# Tuning a minibinder against a probable iron transport protein

The starting design is a 92-residue minibinder, modelled with its third strand paired alongside a strand of the target and its second helix resting on the neighboring surface. The target is a protein probably involved in Fe2+ transport, or possibly one domain of it.

Target sequence: MNKPLFLSKIKEGEEVEIVTINAGAQTTKRLADLGLTSGTKIKVLRKAISGPLEIRIRGSRLALGRGLANKITVKRYLVCATPN

Starting design: SKKEELEERIEKLIEELEELIEELRKLGVESDIRFEEDPGMFKLFWKNNGKVEEIVVFLPDEDDDEEELEEWVKLLEEIVELAEEIIKEKKQ

A model of the two together, with the target as the first chain:
Amino acid sequence: MNKPLFLSKIKEGEEVEIVTINAGAQTTKRLADLGLTSGTKIKVLRKAISGPLEIRIRGSRLALGRGLANKITVKRYLVCATPN
Amino acid sequence: SKKEELEERIEKLIEELEELIEELRKLGVESDIRFEEDPGMFKLFWKNNGKVEEIVVFLPDEDDDEEELEEWVKLLEEIVELAEEIIKEKKQ
């Protein structure tokens, strides 16, 4: 029984890979147009305690609310193989 | 309600941003803002001093609480201030 990991739970500065986007069809399409699709690696730039999550994708800043971030599942990948 | 007040402030800030984008265009700054529905969102860009900056905002929806909406207002105010700074720079 593996618990899904939601983007809304990812801390500032962490890098993750998108697994699924469980939003409506239109939201999912719009995210895909921005390059946010299954398999995409992203970094959380900012996370306000009560405010939107900011990520960078293709050089654009993307702000999304916690509700939407809670509909996106992610997975962590091997950190020790990725120098920073 | 407080949530409705914050939503109205967000709408007003977006209207102001639209006006600022039009002003940027009048000053010769390549700039645009585009809105989409379902979900509510906008994408803006401006080309200032040869650099293109693109900002995408997925607007708050019914799931966002008052505390989150307050932070959305702050984010939008920062974007408005960025546009105003470019306008001020171009008028010098």
């Amino acid at each position: 029984m593996n618990k899904p990991l939601f983007l809304s739970k990812i801390k500032e500065g962490e890098e993750v890979e998108i697994v699924t986007i469980n939003a409506g069809a239109q939201t999912t399409k719009r995210l895909a147009d921005l390059g946010l699709t299954s398999g995409t690696k992203i970094k959380v730039l900012r996370k306000a305690i009560s405010g939107p999550l900011e990520i960078r994708i293709r050089g654009s800043r993307l702000a999304l609310g916690r509700g939407l971030a809670n509909k996106i599942t992610v997975k962590r990948y091997l950190v020790c193989a990725t120098p920073n | 309600s407080k949530k409705e007040e914050l939503e109205e402030r967000i709408e007003k800030l977006i209207e102001e941003l639209e006006e600022l984008i039009e002003e940027l265009r009048k000053l010769g700054v390549e700039s645009d803002i585009r809105f989409e529905e379902d979900p509510g969102m906008f994408k803006l860009f401006w080309k200032n001093n040869g650099k293109v900056e693109e900002i995408v905002v997925f607007l708050p929806d019914e799931d966002d609480d008052e505390e989150e909406l307050e932070e959305w207002v702050k984010l939008l105010e920062e974007i408005v201030e960025l546009a105003e700074e470019i306008i001020k720079e171009k008028k010098q």

The binder's Glu54, Val56 and Phe58 make backbone hydrogen bonds with the target's Arg61 and Ala63. Its Trp72 lies against the target's Pro52, Leu64 and Gly65, while its first two strands and the loop between them meet the target helix carrying Arg30.

All structures here are computed, as is every verdict on whether binding rises, falls or holds; nothing is measured. Each variant mutates one binder residue in the baseline, the best design so far.

## 1. Tyrosine in place of Glu68

Glu68, on the second helix, hydrogen-bonds to the backbone of the target's Arg66. Is tyrosine likely to gain or lose affinity?

Neither: predicted affinity holds, and the baseline stays. Tyrosine keeps that bond and adds contact with the target's Gly51, Gly65 and Arg66, but Phe58 loses touch with the target's Arg30, perhaps offsetting the gain.

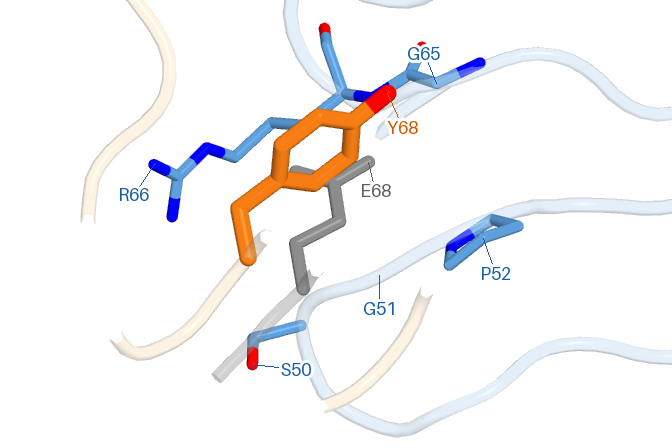
Tyrosine (orange) in place of Glu68 (gray), with the target's Gly51, Gly65 and Arg66 among the residues in blue. Each close-up shows one of several predicted models, with close polar atoms joined by dashes; the text counts only contacts that most of the models share.

## 2. Alanine in place of Asp38

Asp38 sits in a loop against the target's Gln26. Would alanine make any difference?

Yes, predicted binding weakens, and the variant has no reliable placement on the target. Aspartates often stabilize turns, so this one may help shape the loop.

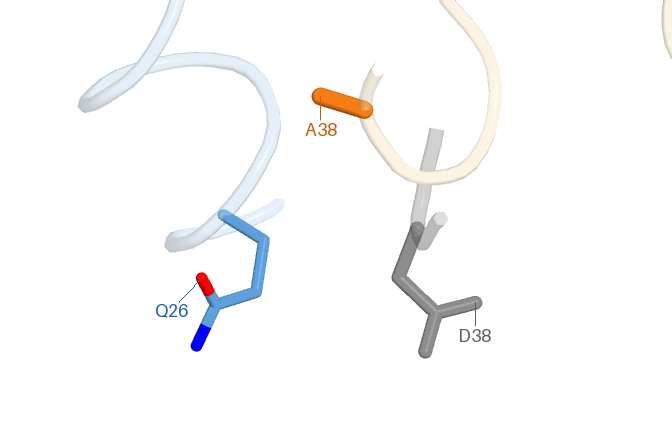
Alanine in place of Asp38 near the target's Gln26, overlaid on the baseline's pose.

## 3. Lysine in place of Leu75

Leu75, on the second helix, touches the target's Pro52. Would lysine help or hurt?

Neither, really, in the prediction, so leucine stays. Lysine forms a salt bridge with the target's Glu54 but approaches its positive Arg46, and the effects may cancel.

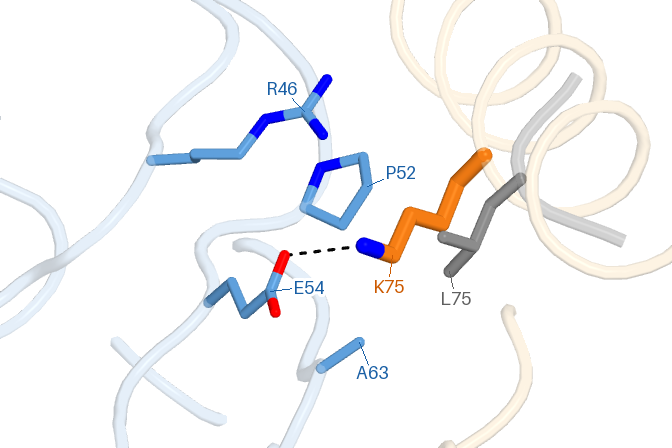
Lysine in place of Leu75, with the target's Arg46, Pro52 and Glu54.

## 4. Valine in place of Glu71

Glu71, on the same helix, rests against the target's Gly51. Does valine reduce affinity?

Yes, it is predicted to, and no dependable pose emerges. Valine branches close to the backbone, which suits helices poorly, and it offers this target loop no polar group.

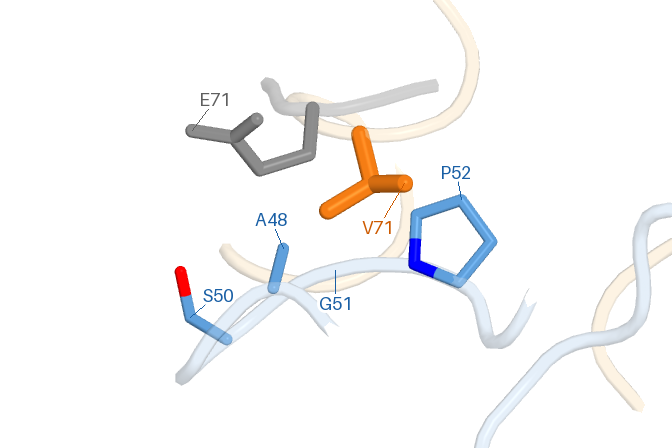
Valine in place of Glu71 near the target's Ser50 and Gly51, overlaid on the baseline's pose.

## 5. Leucine in place of Glu36

Glu36, on the first strand, forms a salt bridge with the target's Arg30. Would leucine bind better or worse?

Better, by prediction, and it joins the baseline. Leucine lies against Arg30, whose hydrocarbon stem can take a nonpolar partner. The binder's Glu37 also gains a backbone hydrogen bond to Arg30, and its Glu71 reaches the target's Ala48. Together these apparently outweigh the salt bridge.

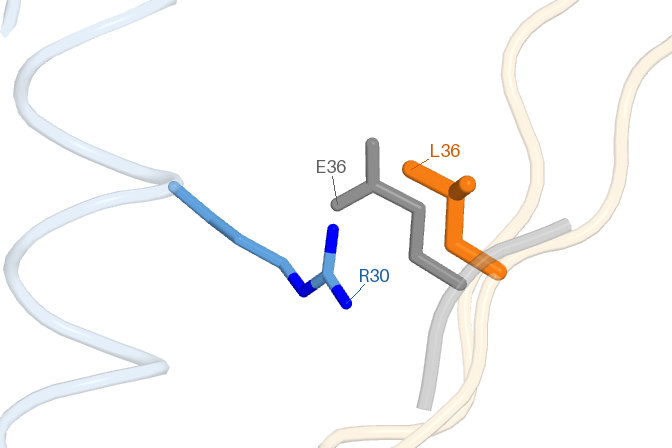
Leucine in place of Glu36, beside the target's Arg30.

## 6. Leucine in place of Lys43

Lys43, on the second strand, only grazes the target's Leu34. True or false: leucine would cost some binding.

False; modelled binding is retained, and the baseline stands. Leucine is just as marginal a contact, probably too distant to matter. A new salt bridge between the binder's Asp65 and the target's Arg66 brings no evident benefit.

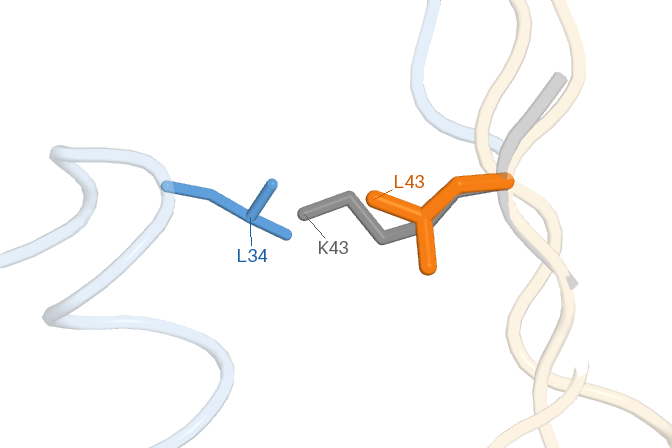
Leucine in place of Lys43, near the target's Leu34.

## 7. Tyrosine in place of Glu67

Glu67, on the second helix, leans on the target's Ser50. Should we expect tyrosine to gain or lose affinity?

It is expected to lose affinity. The ring hardly reaches Ser50, suggesting that a flexible polar side chain fits this loop better.

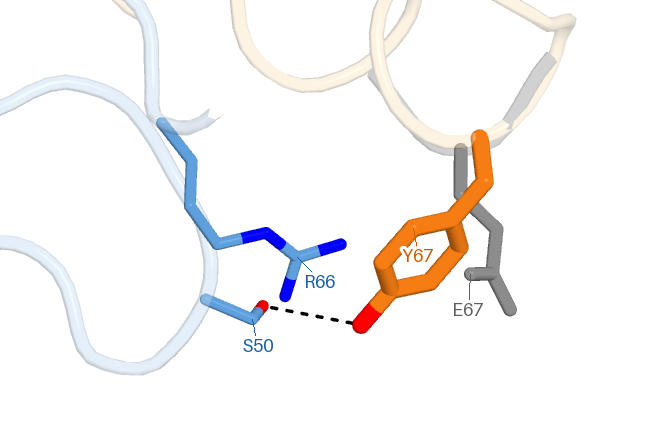
Tyrosine in place of Glu67 with the target's Ser50 and Arg66, the baseline overlaid on the variant's pose.

## 8. Tyrosine in place of Phe58

Phe58, on the third strand, nestles among the target's Arg30, Leu31, Leu34, Leu62, Leu64 and Leu68. Would tyrosine bind any differently?

Yes, more weakly in the model. The backbone pairing survives, but the ring loses Arg30, Leu34 and Leu64. A hydroxyl is probably hard to accommodate among so many leucines.

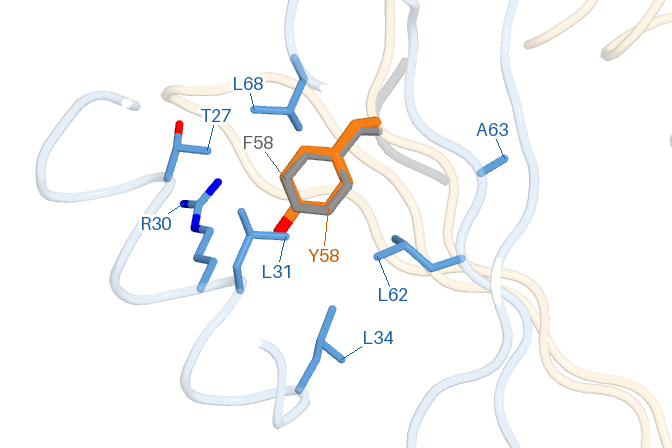
Tyrosine in place of Phe58, with the target's Arg30, Leu31, Leu34, Leu62 and Leu68.

## 9. Leucine in place of Glu37

The loop residue Glu37 hydrogen-bonds through its backbone to the target's Arg30. Would leucine help or hurt?

It hurts predicted binding badly, leaving no trustworthy pose. Leucine has the same backbone atoms, so that bond alone doesn't explain the drop. Glutamate may support the loop's shape or supply useful charge near the arginine.

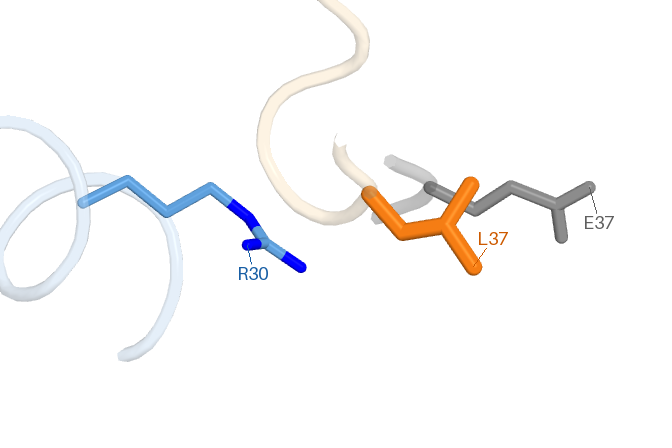
Leucine in place of Glu37 near the target's Arg30, overlaid on the baseline's pose.

## 10. Histidine in place of Pro39

Pro39, in the same loop, sits against the target's Thr27 and Arg30. Does histidine lower affinity?

Yes, the computed loss is large. Histidine finds no lasting contact, and Glu37's bond to Arg30 disappears too. Proline's rigid ring likely holds the loop in position.

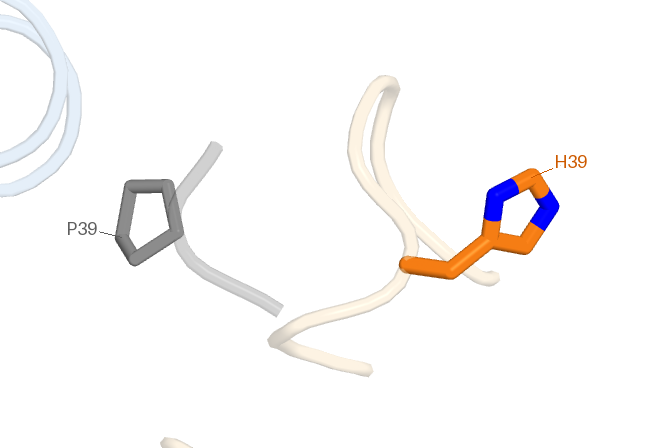
Histidine in place of Pro39, the baseline overlaid on the variant's pose, with no target residue close enough to draw.

## 11. Valine in place of Phe58

Phe58 still occupies the target's leucine-lined pocket. Would valine there bind better or worse?

Worse, the prediction says. Valine keeps the backbone bond to the target's Ala63, but its side chain reaches only Leu64. Taken with the tyrosine variant, this suggests the pocket needs something both large and nonpolar.

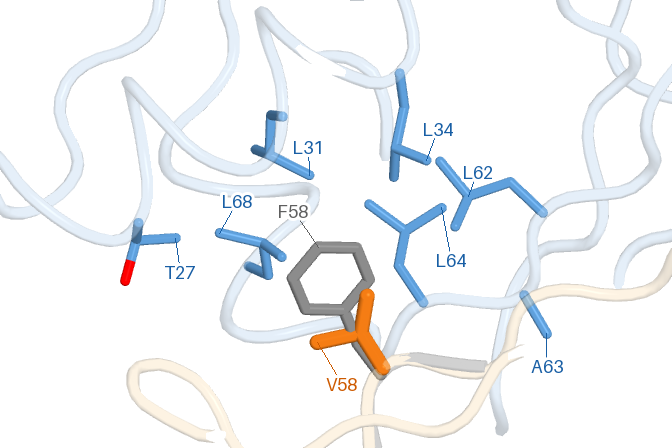
Valine in place of Phe58, with the target's Leu31, Leu62, Ala63 and Leu64.

## 12. Glutamate in place of Leu82

Leu82, further along the second helix, just brushes the target's Arg61. True or false: glutamate would cost some binding.

False; predicted binding rises sharply, making this the new baseline. Glu82 forms a salt bridge with Arg61. The binder's Glu53 also settles against Arg61 and pairs with the target's Arg56, though Leu75 loses the target's Glu54. Negative charge seems well suited to this arginine-rich patch.

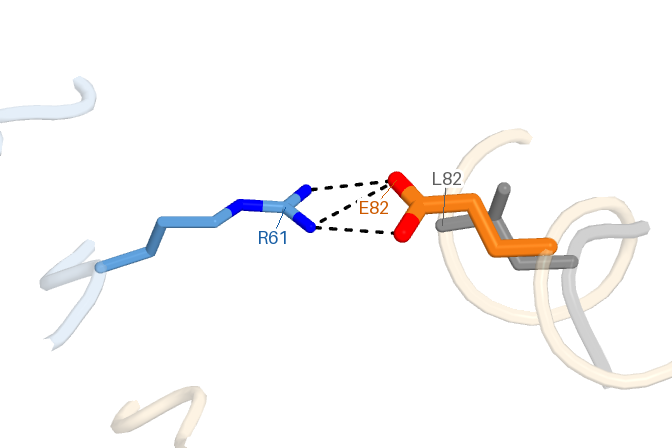
Glutamate in place of Leu82, beside the target's Arg61.

## 13. Tyrosine in place of Glu82

Glu82 now pairs with the target's Arg61. Is tyrosine likely to gain or lose affinity?

The model shows a steep loss, so glutamate stays. Tyrosine makes no stable contact, Glu53's new interactions vanish, and the binder's Ile55 leaves Arg61. With leucine also inferior, charge appears to matter more here than bulk.

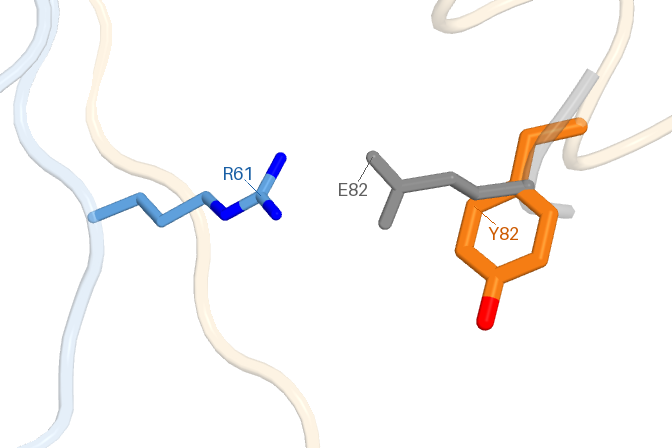
Tyrosine in place of Glu82, near the target's Arg61.

## 14. Isoleucine in place of Lys74

Lys74, on the second helix, scarcely meets the target's Arg46. Would isoleucine change binding?

No, predicted binding is essentially the same, and lysine remains. Isoleucine has no consistent partner on the target, so this position probably lies outside the working interface.

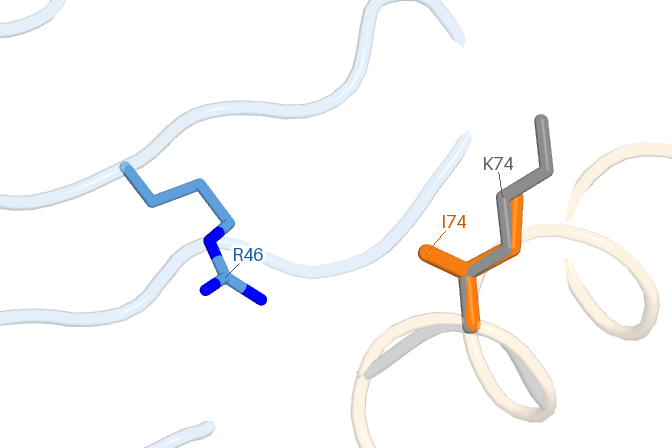
Isoleucine in place of Lys74, near the target's Arg46.

## 15. Arginine in place of Glu78

Glu78, a helical turn away, forms a salt bridge with the target's Arg46. Would arginine help or hurt?

It helps in the prediction and enters the baseline. Arg78 lies against Arg46 despite their like charges, and Leu75 regains the target's Glu54, while Pro39, Glu53 and Phe58 each give up some contact. Arginines can stack, and the target's Glu54 might soften the repulsion, but the contacts don't clearly explain the gain.

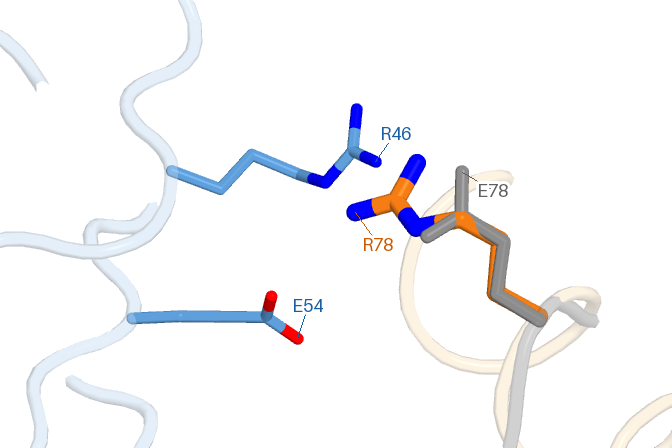
Arginine in place of Glu78, with the target's Arg46 and Glu54.

## 16. Serine in place of Glu71

Glu71 now touches the target's Ala48 and Gly51. Does serine reduce affinity?

No, computed affinity stays about level, and the baseline is kept. Serine trades those contacts for a hydrogen bond to the backbone of the target's Ser50. Since valine fared worse on an earlier baseline, polarity or lack of branching may count for more than length.

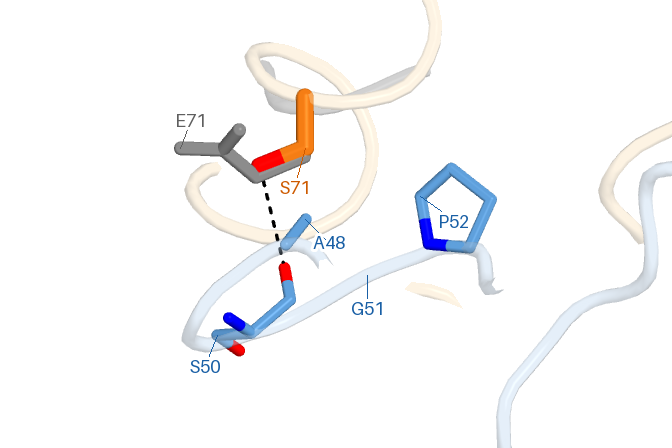
Serine in place of Glu71, with the target's Ala48, Ser50 and Gly51.

## What this target wants from a binder

The best design comes from variant 15 and carries Leu36, Arg78 and Glu82. It is predicted to bind far better than the start, with a confidently modelled interface.

Final design: SKKEELEERIEKLIEELEELIEELRKLGVESDIRFLEDPGMFKLFWKNNGKVEEIVVFLPDEDDDEEELEEWVKLLERIVEEAEEIIKEKKQ

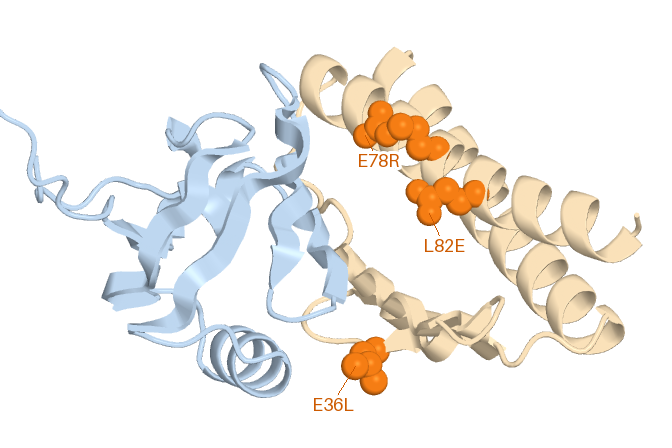
The final complex, with the target pale blue, the binder pale orange and the side chains that differ from the start as orange spheres.

The predictions favor a strand paired with the target's Arg61 and Ala63, with phenylalanine at binder position 58 filling the leucine pocket. Neither a smaller side chain nor an added hydroxyl serves as well. The binder's Val56 and Trp72 provide further nonpolar contact throughout, though neither is mutated here.

Around the target's Arg30, they favor leucine at binder position 36 and an intact Glu37, Asp38 and Pro39 loop, where every mutation tried lowers predicted binding.

Along the binder's second helix, they favor glutamate at 82 facing the target's Arg61, arginine at 78 against its Arg46, and polar residues at 67 and 71. Tyrosine at 67 or 82 and valine at 71 are best avoided, while positions 43, 68, 74 and 75 tolerate the substitutions tried. Salt bridges need judging individually: adding one at 82 brings the largest predicted gain, yet the gains at 36 and 78 each come with giving one up.